Engineer: Which surface does this minibinder cover on its target, a Cupin 2 conserved barrel domain-containing protein from Chloroflexota?

Target: MADKTGYGKCIHTKDLIRKIPHYGGKSIVAHDGELDADCSIGYHCIAKPMSFDFVHAHKFPEMLCFIGGDPEDITNLGAEIEFTLGGEKHVIKEPAVVSIPGGVKHCPIVFTKVTRPLVFLEISLTRIWKPGRRPPEKKPGTGREKSTVKAGKKPAGKRSKIIGKI

Starting binder: EILIYDAEGDIFKAFEEDNKLYVKAGKGVIYIDYDTQEIVAEGDFKDDKQYDTAYEILRALLV

In silico complex, binder last:
Amino acid sequence: MADKTGYGKCIHTKDLIRKIPHYGGKSIVAHDGELDADCSIGYHCIAKPMSFDFVHAHKFPEMLCFIGGDPEDITNLGAEIEFTLGGEKHVIKEPAVVSIPGGVKHCPIVFTKVTRPLVFLEISLTRIWKPGRRPPEKKPGTGREKSTVKAGKKPAGKRSKIIGKI
Amino acid sequence: EILIYDAEGDIFKAFEEDNKLYVKAGKGVIYIDYDTQEIVAEGDFKDDKQYDTAYEILRALLV
């Protein structure tokens, strides 16, 4: 952007685009305060069968949106999705929003019969702290750094570091 | 156990053990504890990029 003052800094384009290995393509991902809001998003293109197999729950509410990629028919999802929510297996064959309350276990989520690329949009009602860098090395002559960007600290004594909660 | 490769060919191993989900790369590991939902990084990632990629993989697996 040519101007980083005013409301231009609220407009995100290429700065949120990442290649996420599990998705096999580019995604738009904003978490850990990148939206300056208590909200995280993941915008992914699903072009072939894939799955999320690890059963888990979040403390925060989440909406998982399955949006068809057919510009002439918004109701054409282009896939079948086997969605396990609260231990119940459901089959989704049309565009849908799954509203997952906090504390509700979900997965596996399996994209099958992908006949047309579709959009998978995650909306999480939480702010996830950006992961810290490796523990800073002490630097001679620089003095002690006071950092306001570090998140999730543990007492001294172990190499482990809490970097945030999901 | 899932093996995930990044664009540079680095290998990330995702697996569950003791009620945790791990993502491991070389000497570095990031995991979430399902009971506390704490995310912990341990060991020595080769660089910040490997660390960041492991974190993004963990987040991606926890849809």

Analyst: Mostly loops, with aromatic residues such as the target's F54, H56 and W129 and charged ones such as R18 and K59. All structures and binding effects here are predictions, with nothing made or measured.

Engineer: The first step swaps K20R, I32F and D52E into the binder. What happens to binding?

Analyst: It likely goes up, and this becomes the reference. None of the old residues has a steady contact. Now F32, on strand 4, packs against target W129, and the longer E52, on the helix, forms a salt bridge with target K130. R20 makes no lasting contact. The pose also shifts, and no single swap can take the credit.

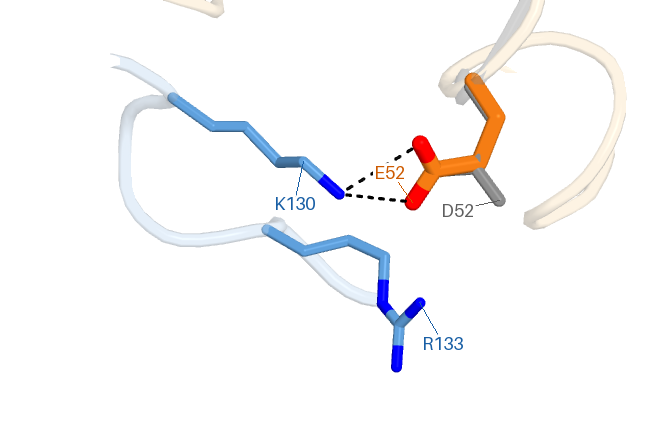
D52E near target K130 and R133, with the old binder overlaid on the new pose: old side chain gray, new orange, target residues blue. In every panel, a dashed line is a polar contact in that particular model; a bond that most other predictions lack is treated as absent in the text.

Engineer: Describe the affinity change with E56W, on the helix.

Analyst: Predicted affinity falls. E56 forms a salt bridge with target R18 and a hydrogen bond with target H31. Tryptophan lies against target R18, I20 and V29 instead, which apparently cannot repay the lost polar bonds.

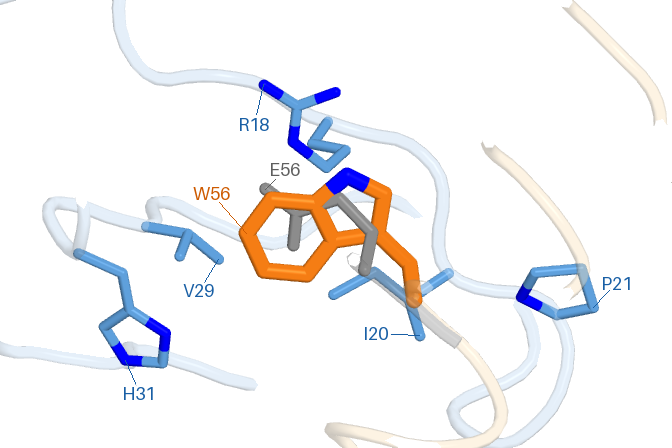
E56W with target R18, I20, P21, V29 and H31.

Engineer: Does its neighbor's swap, Y55E, tighten the hold?

Analyst: Seemingly not; the modelled grip loosens. Y55 packs against and hydrogen-bonds to both target D32 and K130, the latter through its backbone. Glutamate only grazes target P131 and I163, and binder E52 loses its salt bridge. The ring and hydroxyl probably anchor this patch.

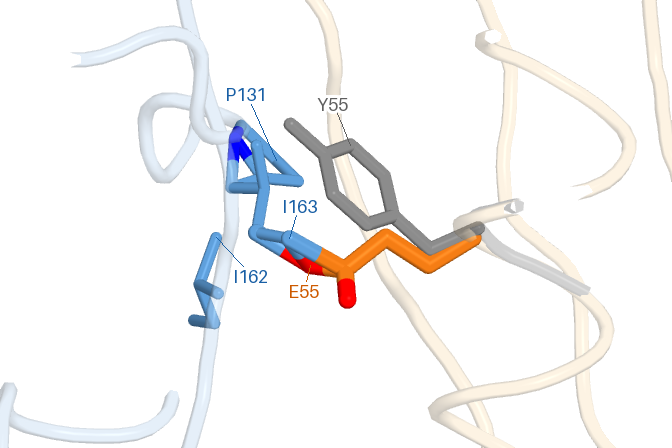
Y55E near target P131, I162 and I163, with the old binder overlaid on the new pose.

Engineer: What does K46R do to binding?

Analyst: It likely stays put. Neither positive side chain steadily contacts the target from this loop, and the reference keeps lysine.

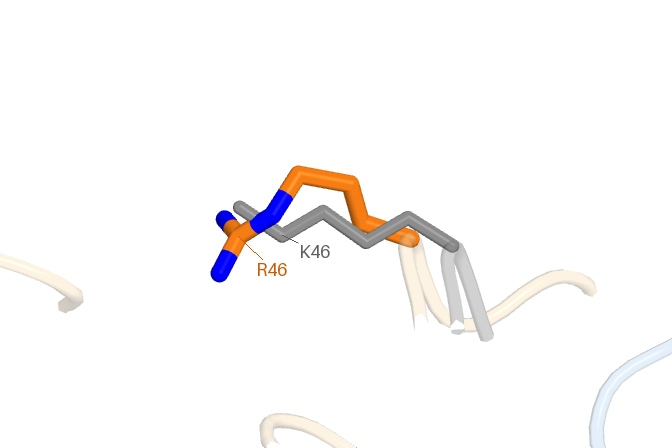
K46R, with no target residue close enough to draw.

Engineer: How does affinity respond to E1M?

Analyst: Predicted affinity holds steady, so the reference stands. The terminal glutamate has no stable partner, and methionine just brushes target S160, presumably too lightly to matter.

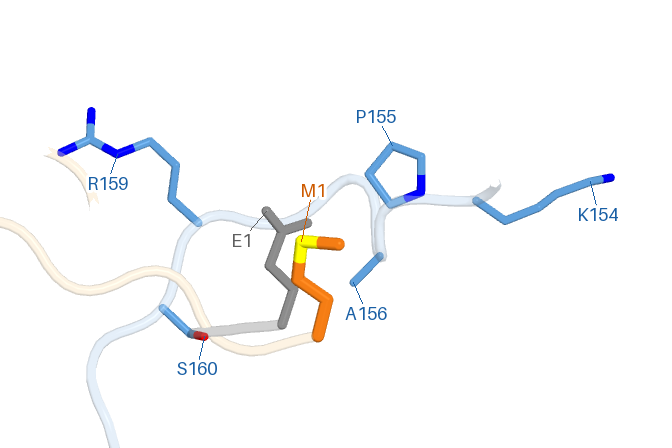
E1M with target K154, P155, A156, R159 and S160.

Engineer: Do L3I, L21M and L61G together grip more tightly?

Analyst: Seemingly not; predicted binding is far weaker, with no reliable pose. In the reference, L3 on strand 1 skims target I162 to G164, L21 on strand 3 rests on target F54, and L61 on the helix meets target H22 and F54. Glycine removes a side chain and can destabilize a helix, making it a suspect, though unproven.

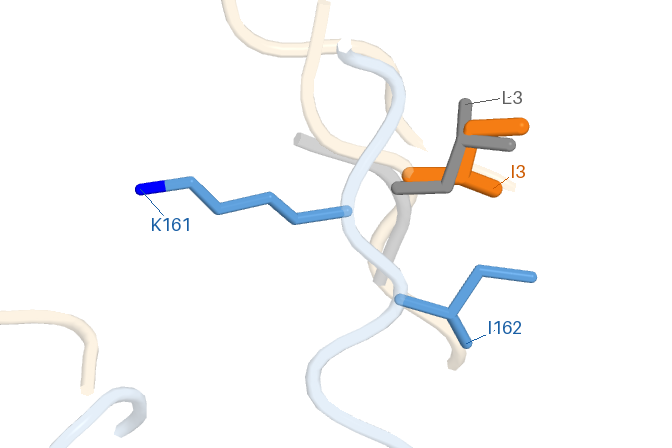
L3I near target K161 and I162, with the variant overlaid on the reference pose.

Engineer: What happens with K24R, on strand 3?

Analyst: Binding likely stays put, though the pose shifts. Neither residue finds a lasting target partner, and the swap is not kept.

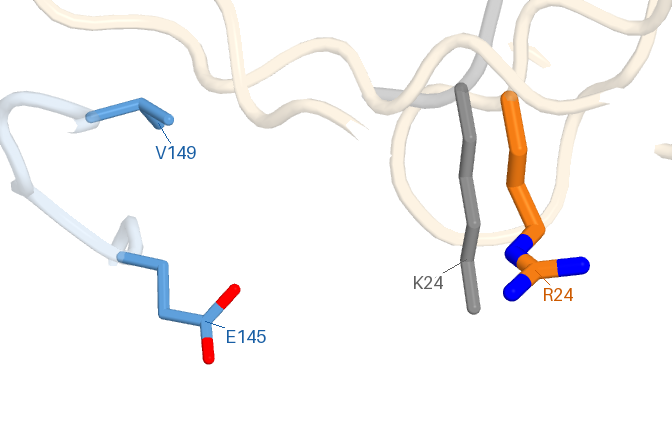
K24R with target E145 and V149.

Engineer: Describe the effect of V29I, L62Q and V63N.

Analyst: Predicted affinity falls sharply, and no dependable pose emerges. V29 has no steady contact in the reference, but the binder's tail has several: L62 packs against target H56 and W129, and V63 against target F52 and F120, while its backbone hydrogen-bonds to target H56, H58 and H106. Polar amides plausibly suit these aromatic surroundings poorly, although the swaps cannot be separated.

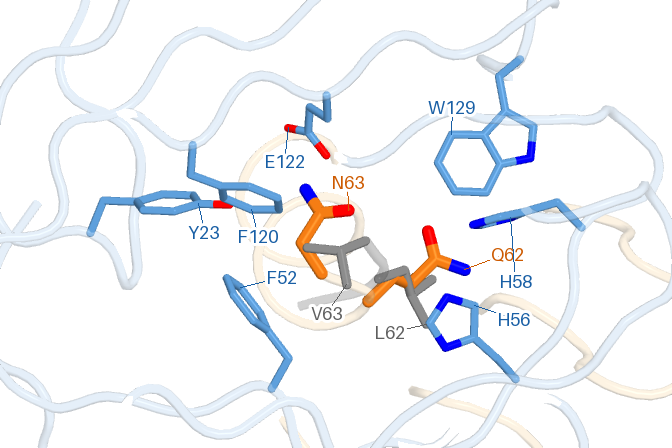
V63N and L62Q near target F52, H56, F120 and W129, with the variant overlaid on the reference pose.

Engineer: Is the hold tighter with L21S, K46S and L62M?

Analyst: Seemingly not; the computed grip loosens greatly. S21 still touches target F54, and position 46 remains out of contact. M62 keeps leucine's partners and adds backbone hydrogen bonds to target H56 and H58. But the pose shifts, breaking the salt bridges from binder E38 and E52 to target K59 and K130. Serine's smaller nonpolar surface may contribute, but the cause is unresolved.

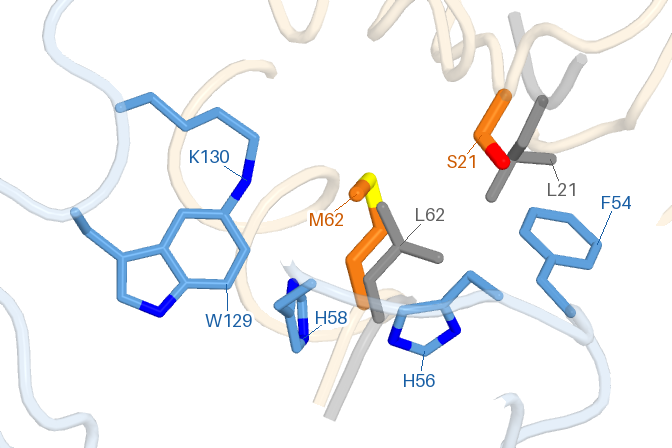
L62M and L21S with target F54, H56, H58, W129 and K130.

Engineer: What happens to binding with Q37E, on strand 5?

Analyst: It likely goes down. Glutamine lies along target A57, H58 and K59 and hydrogen-bonds to the K59 backbone. In a different pose, glutamate forms a salt bridge with target K59 and touches target K165, but leaves A57 and H58. That packing may matter more than pairing charges.

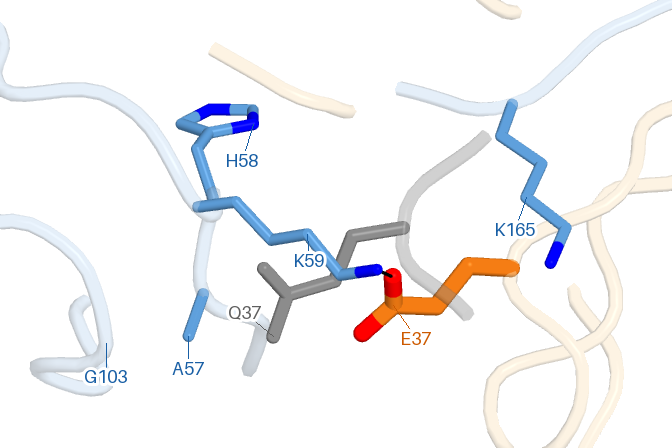
Q37E with target A57, H58, K59, G103 and K165.

Engineer: And the affinity change with L61A?

Analyst: Predicted affinity falls. Alanine still touches target F54 and trades target H22 for Y23, but the pose shifts and binder E38 loses its salt bridge. Leucine's bulk probably fills this spot better, which also fits the earlier glycine variant.

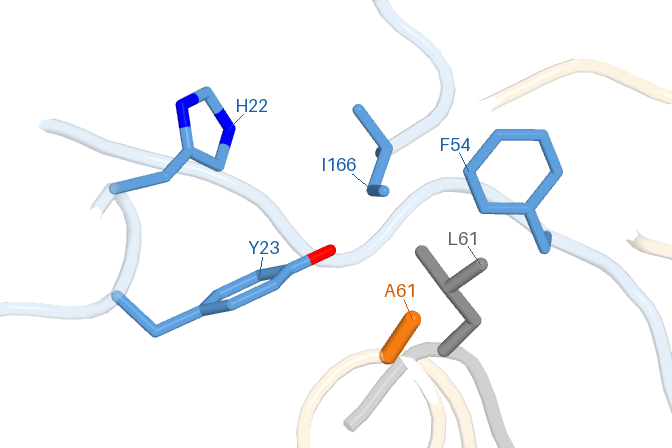
L61A with target H22, Y23, F54 and I166.

Engineer: Does L21Y hold on more tightly?

Analyst: Seemingly not; the predicted grip is much looser. Tyrosine contacts target F54 just as leucine does, but the binder shifts and its I2 loses that residue. With the methionine and serine variants, this suggests a preference for leucine's shape, though the contacts hardly explain so large a drop.

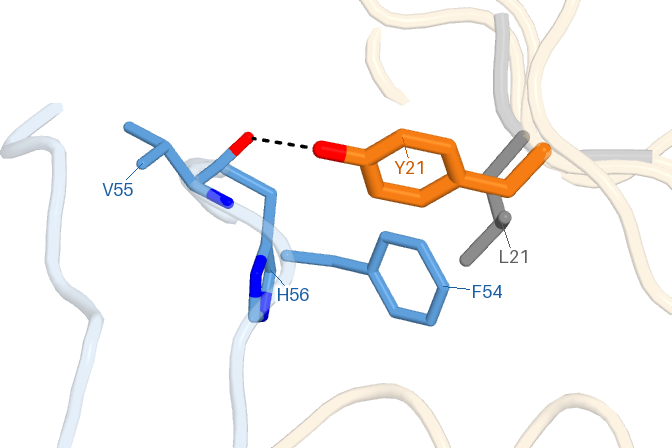
L21Y with target F54, V55 and H56.

Engineer: What does L3V do to binding?

Analyst: It likely stays put, and leucine remains. Both residues only skim target I162, I163 and G164. This tolerance hints that L3I was not the main problem in its combination.

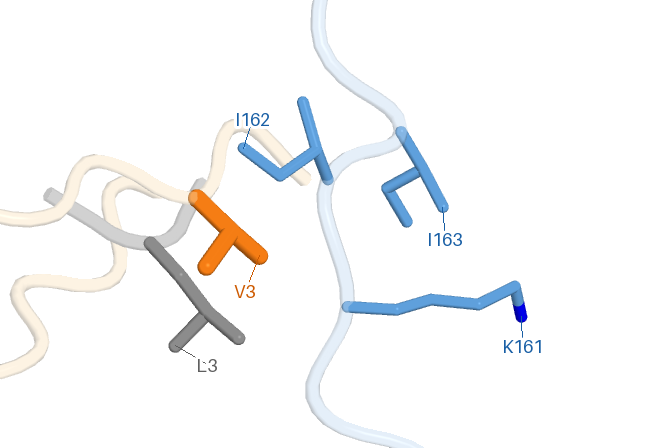
L3V with target K161, I162 and I163.

Engineer: Describe the change with Q37L.

Analyst: Predicted affinity rises, making this the reference. In a shifted pose, leucine keeps the packing against target A57, H58 and K59 while giving up the hydrogen bond. Taken with Q37E, this suggests the site rewards nonpolar contact over polar pairing.

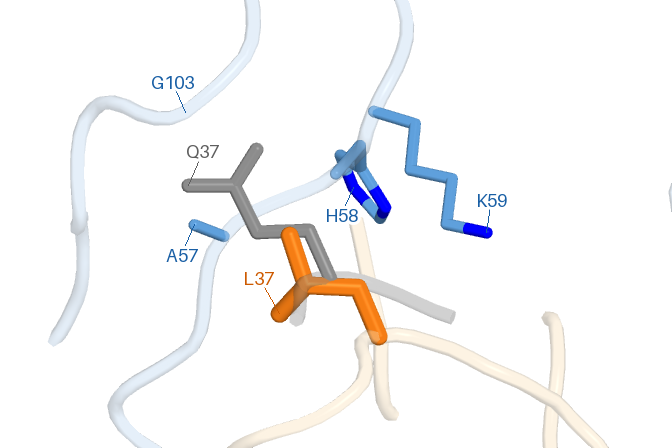
Q37L with target A57, H58, K59 and G103.

Engineer: Do E1L, R59Q and L62F tighten the hold?

Analyst: Seemingly not; the modelled grip loosens sharply, and the pose changes. Position 1 loses its faint contacts with target K158, R159 and K161. On the helix, R59 packs against target H31 and W129, whereas the shorter glutamine merely grazes W129. F62 adds target P131 to leucine's partners. Lost reach at 59 or extra bulk at 62 could be responsible.

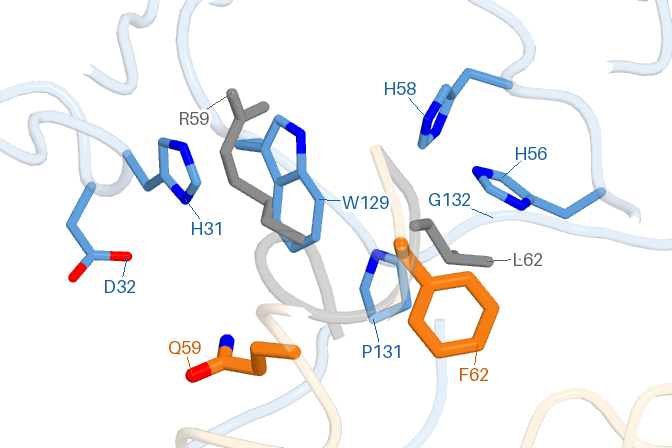
L62F and R59Q with target H31, H56, W129 and P131.

Engineer: What happens with F15Y, N19W and Y55N?

Analyst: Binding likely goes down. Position 15 stays out of contact, while W19, in a loop, picks up target K153. N55 loses tyrosine's hydrogen bonds and only brushes target W129, K130 and P131, and binder E52 again loses its salt bridge. The resemblance to Y55E points to the missing tyrosine, without isolating it.

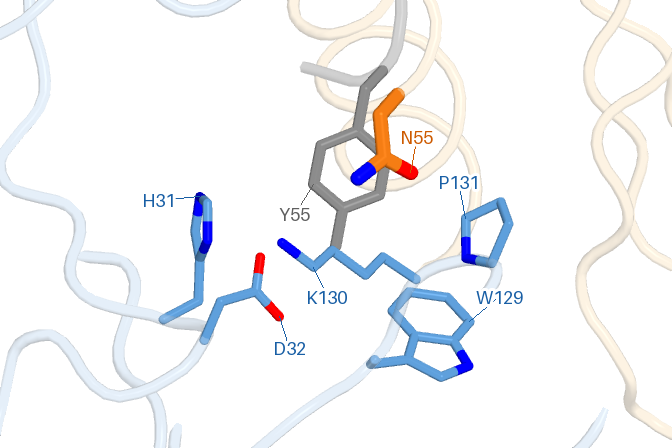
Y55N with target H31, D32, W129, K130 and P131.

Engineer: Which design comes out best?

Analyst: The one carrying K20R, I32F, Q37L and D52E. Its predicted binding is far better than the start's, with a confidently modelled interface.

Final binder: EILIYDAEGDIFKAFEEDNRLYVKAGKGVIYFDYDTLEIVAEGDFKDDKQYETAYEILRALLV

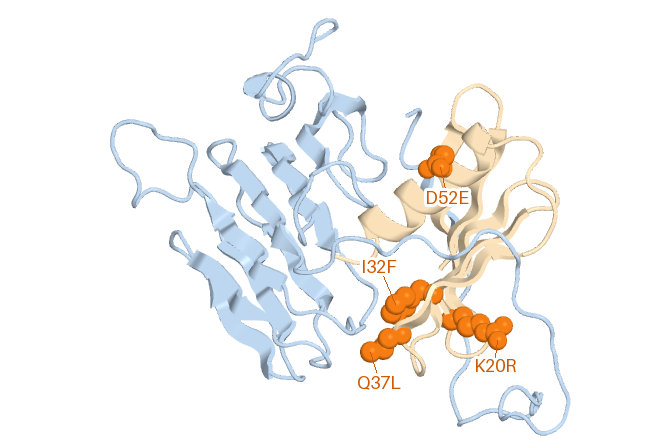
The final complex, with the target pale blue, the binder pale orange and side chains differing from the start as orange spheres.

Engineer: So what does this target want from a binder?

Analyst: The predictions favor leucines at binder positions 21 and 61 against target F54, and another at 37 along target A57 to K59. On the helix, they favor tyrosine at 55, bonding to target D32 and K130, and an acid at 56 for target R18 and H31.

Evidence from combined swaps, which is less direct, supports binder F32 and R59 against target W129, E52 paired with target K130, and a nonpolar L62 and V63 tail among the target's aromatic rings. Binder positions 1, 3, 24 and 46 appear tolerant of the single swaps tried.

The predictions argue against shrinking 61, putting tyrosine at 21, placing an acid at 37 or 55, or trading the polar bonds at 56 for bulk. A new contact seems a poor bargain when it displaces those already seating the binder.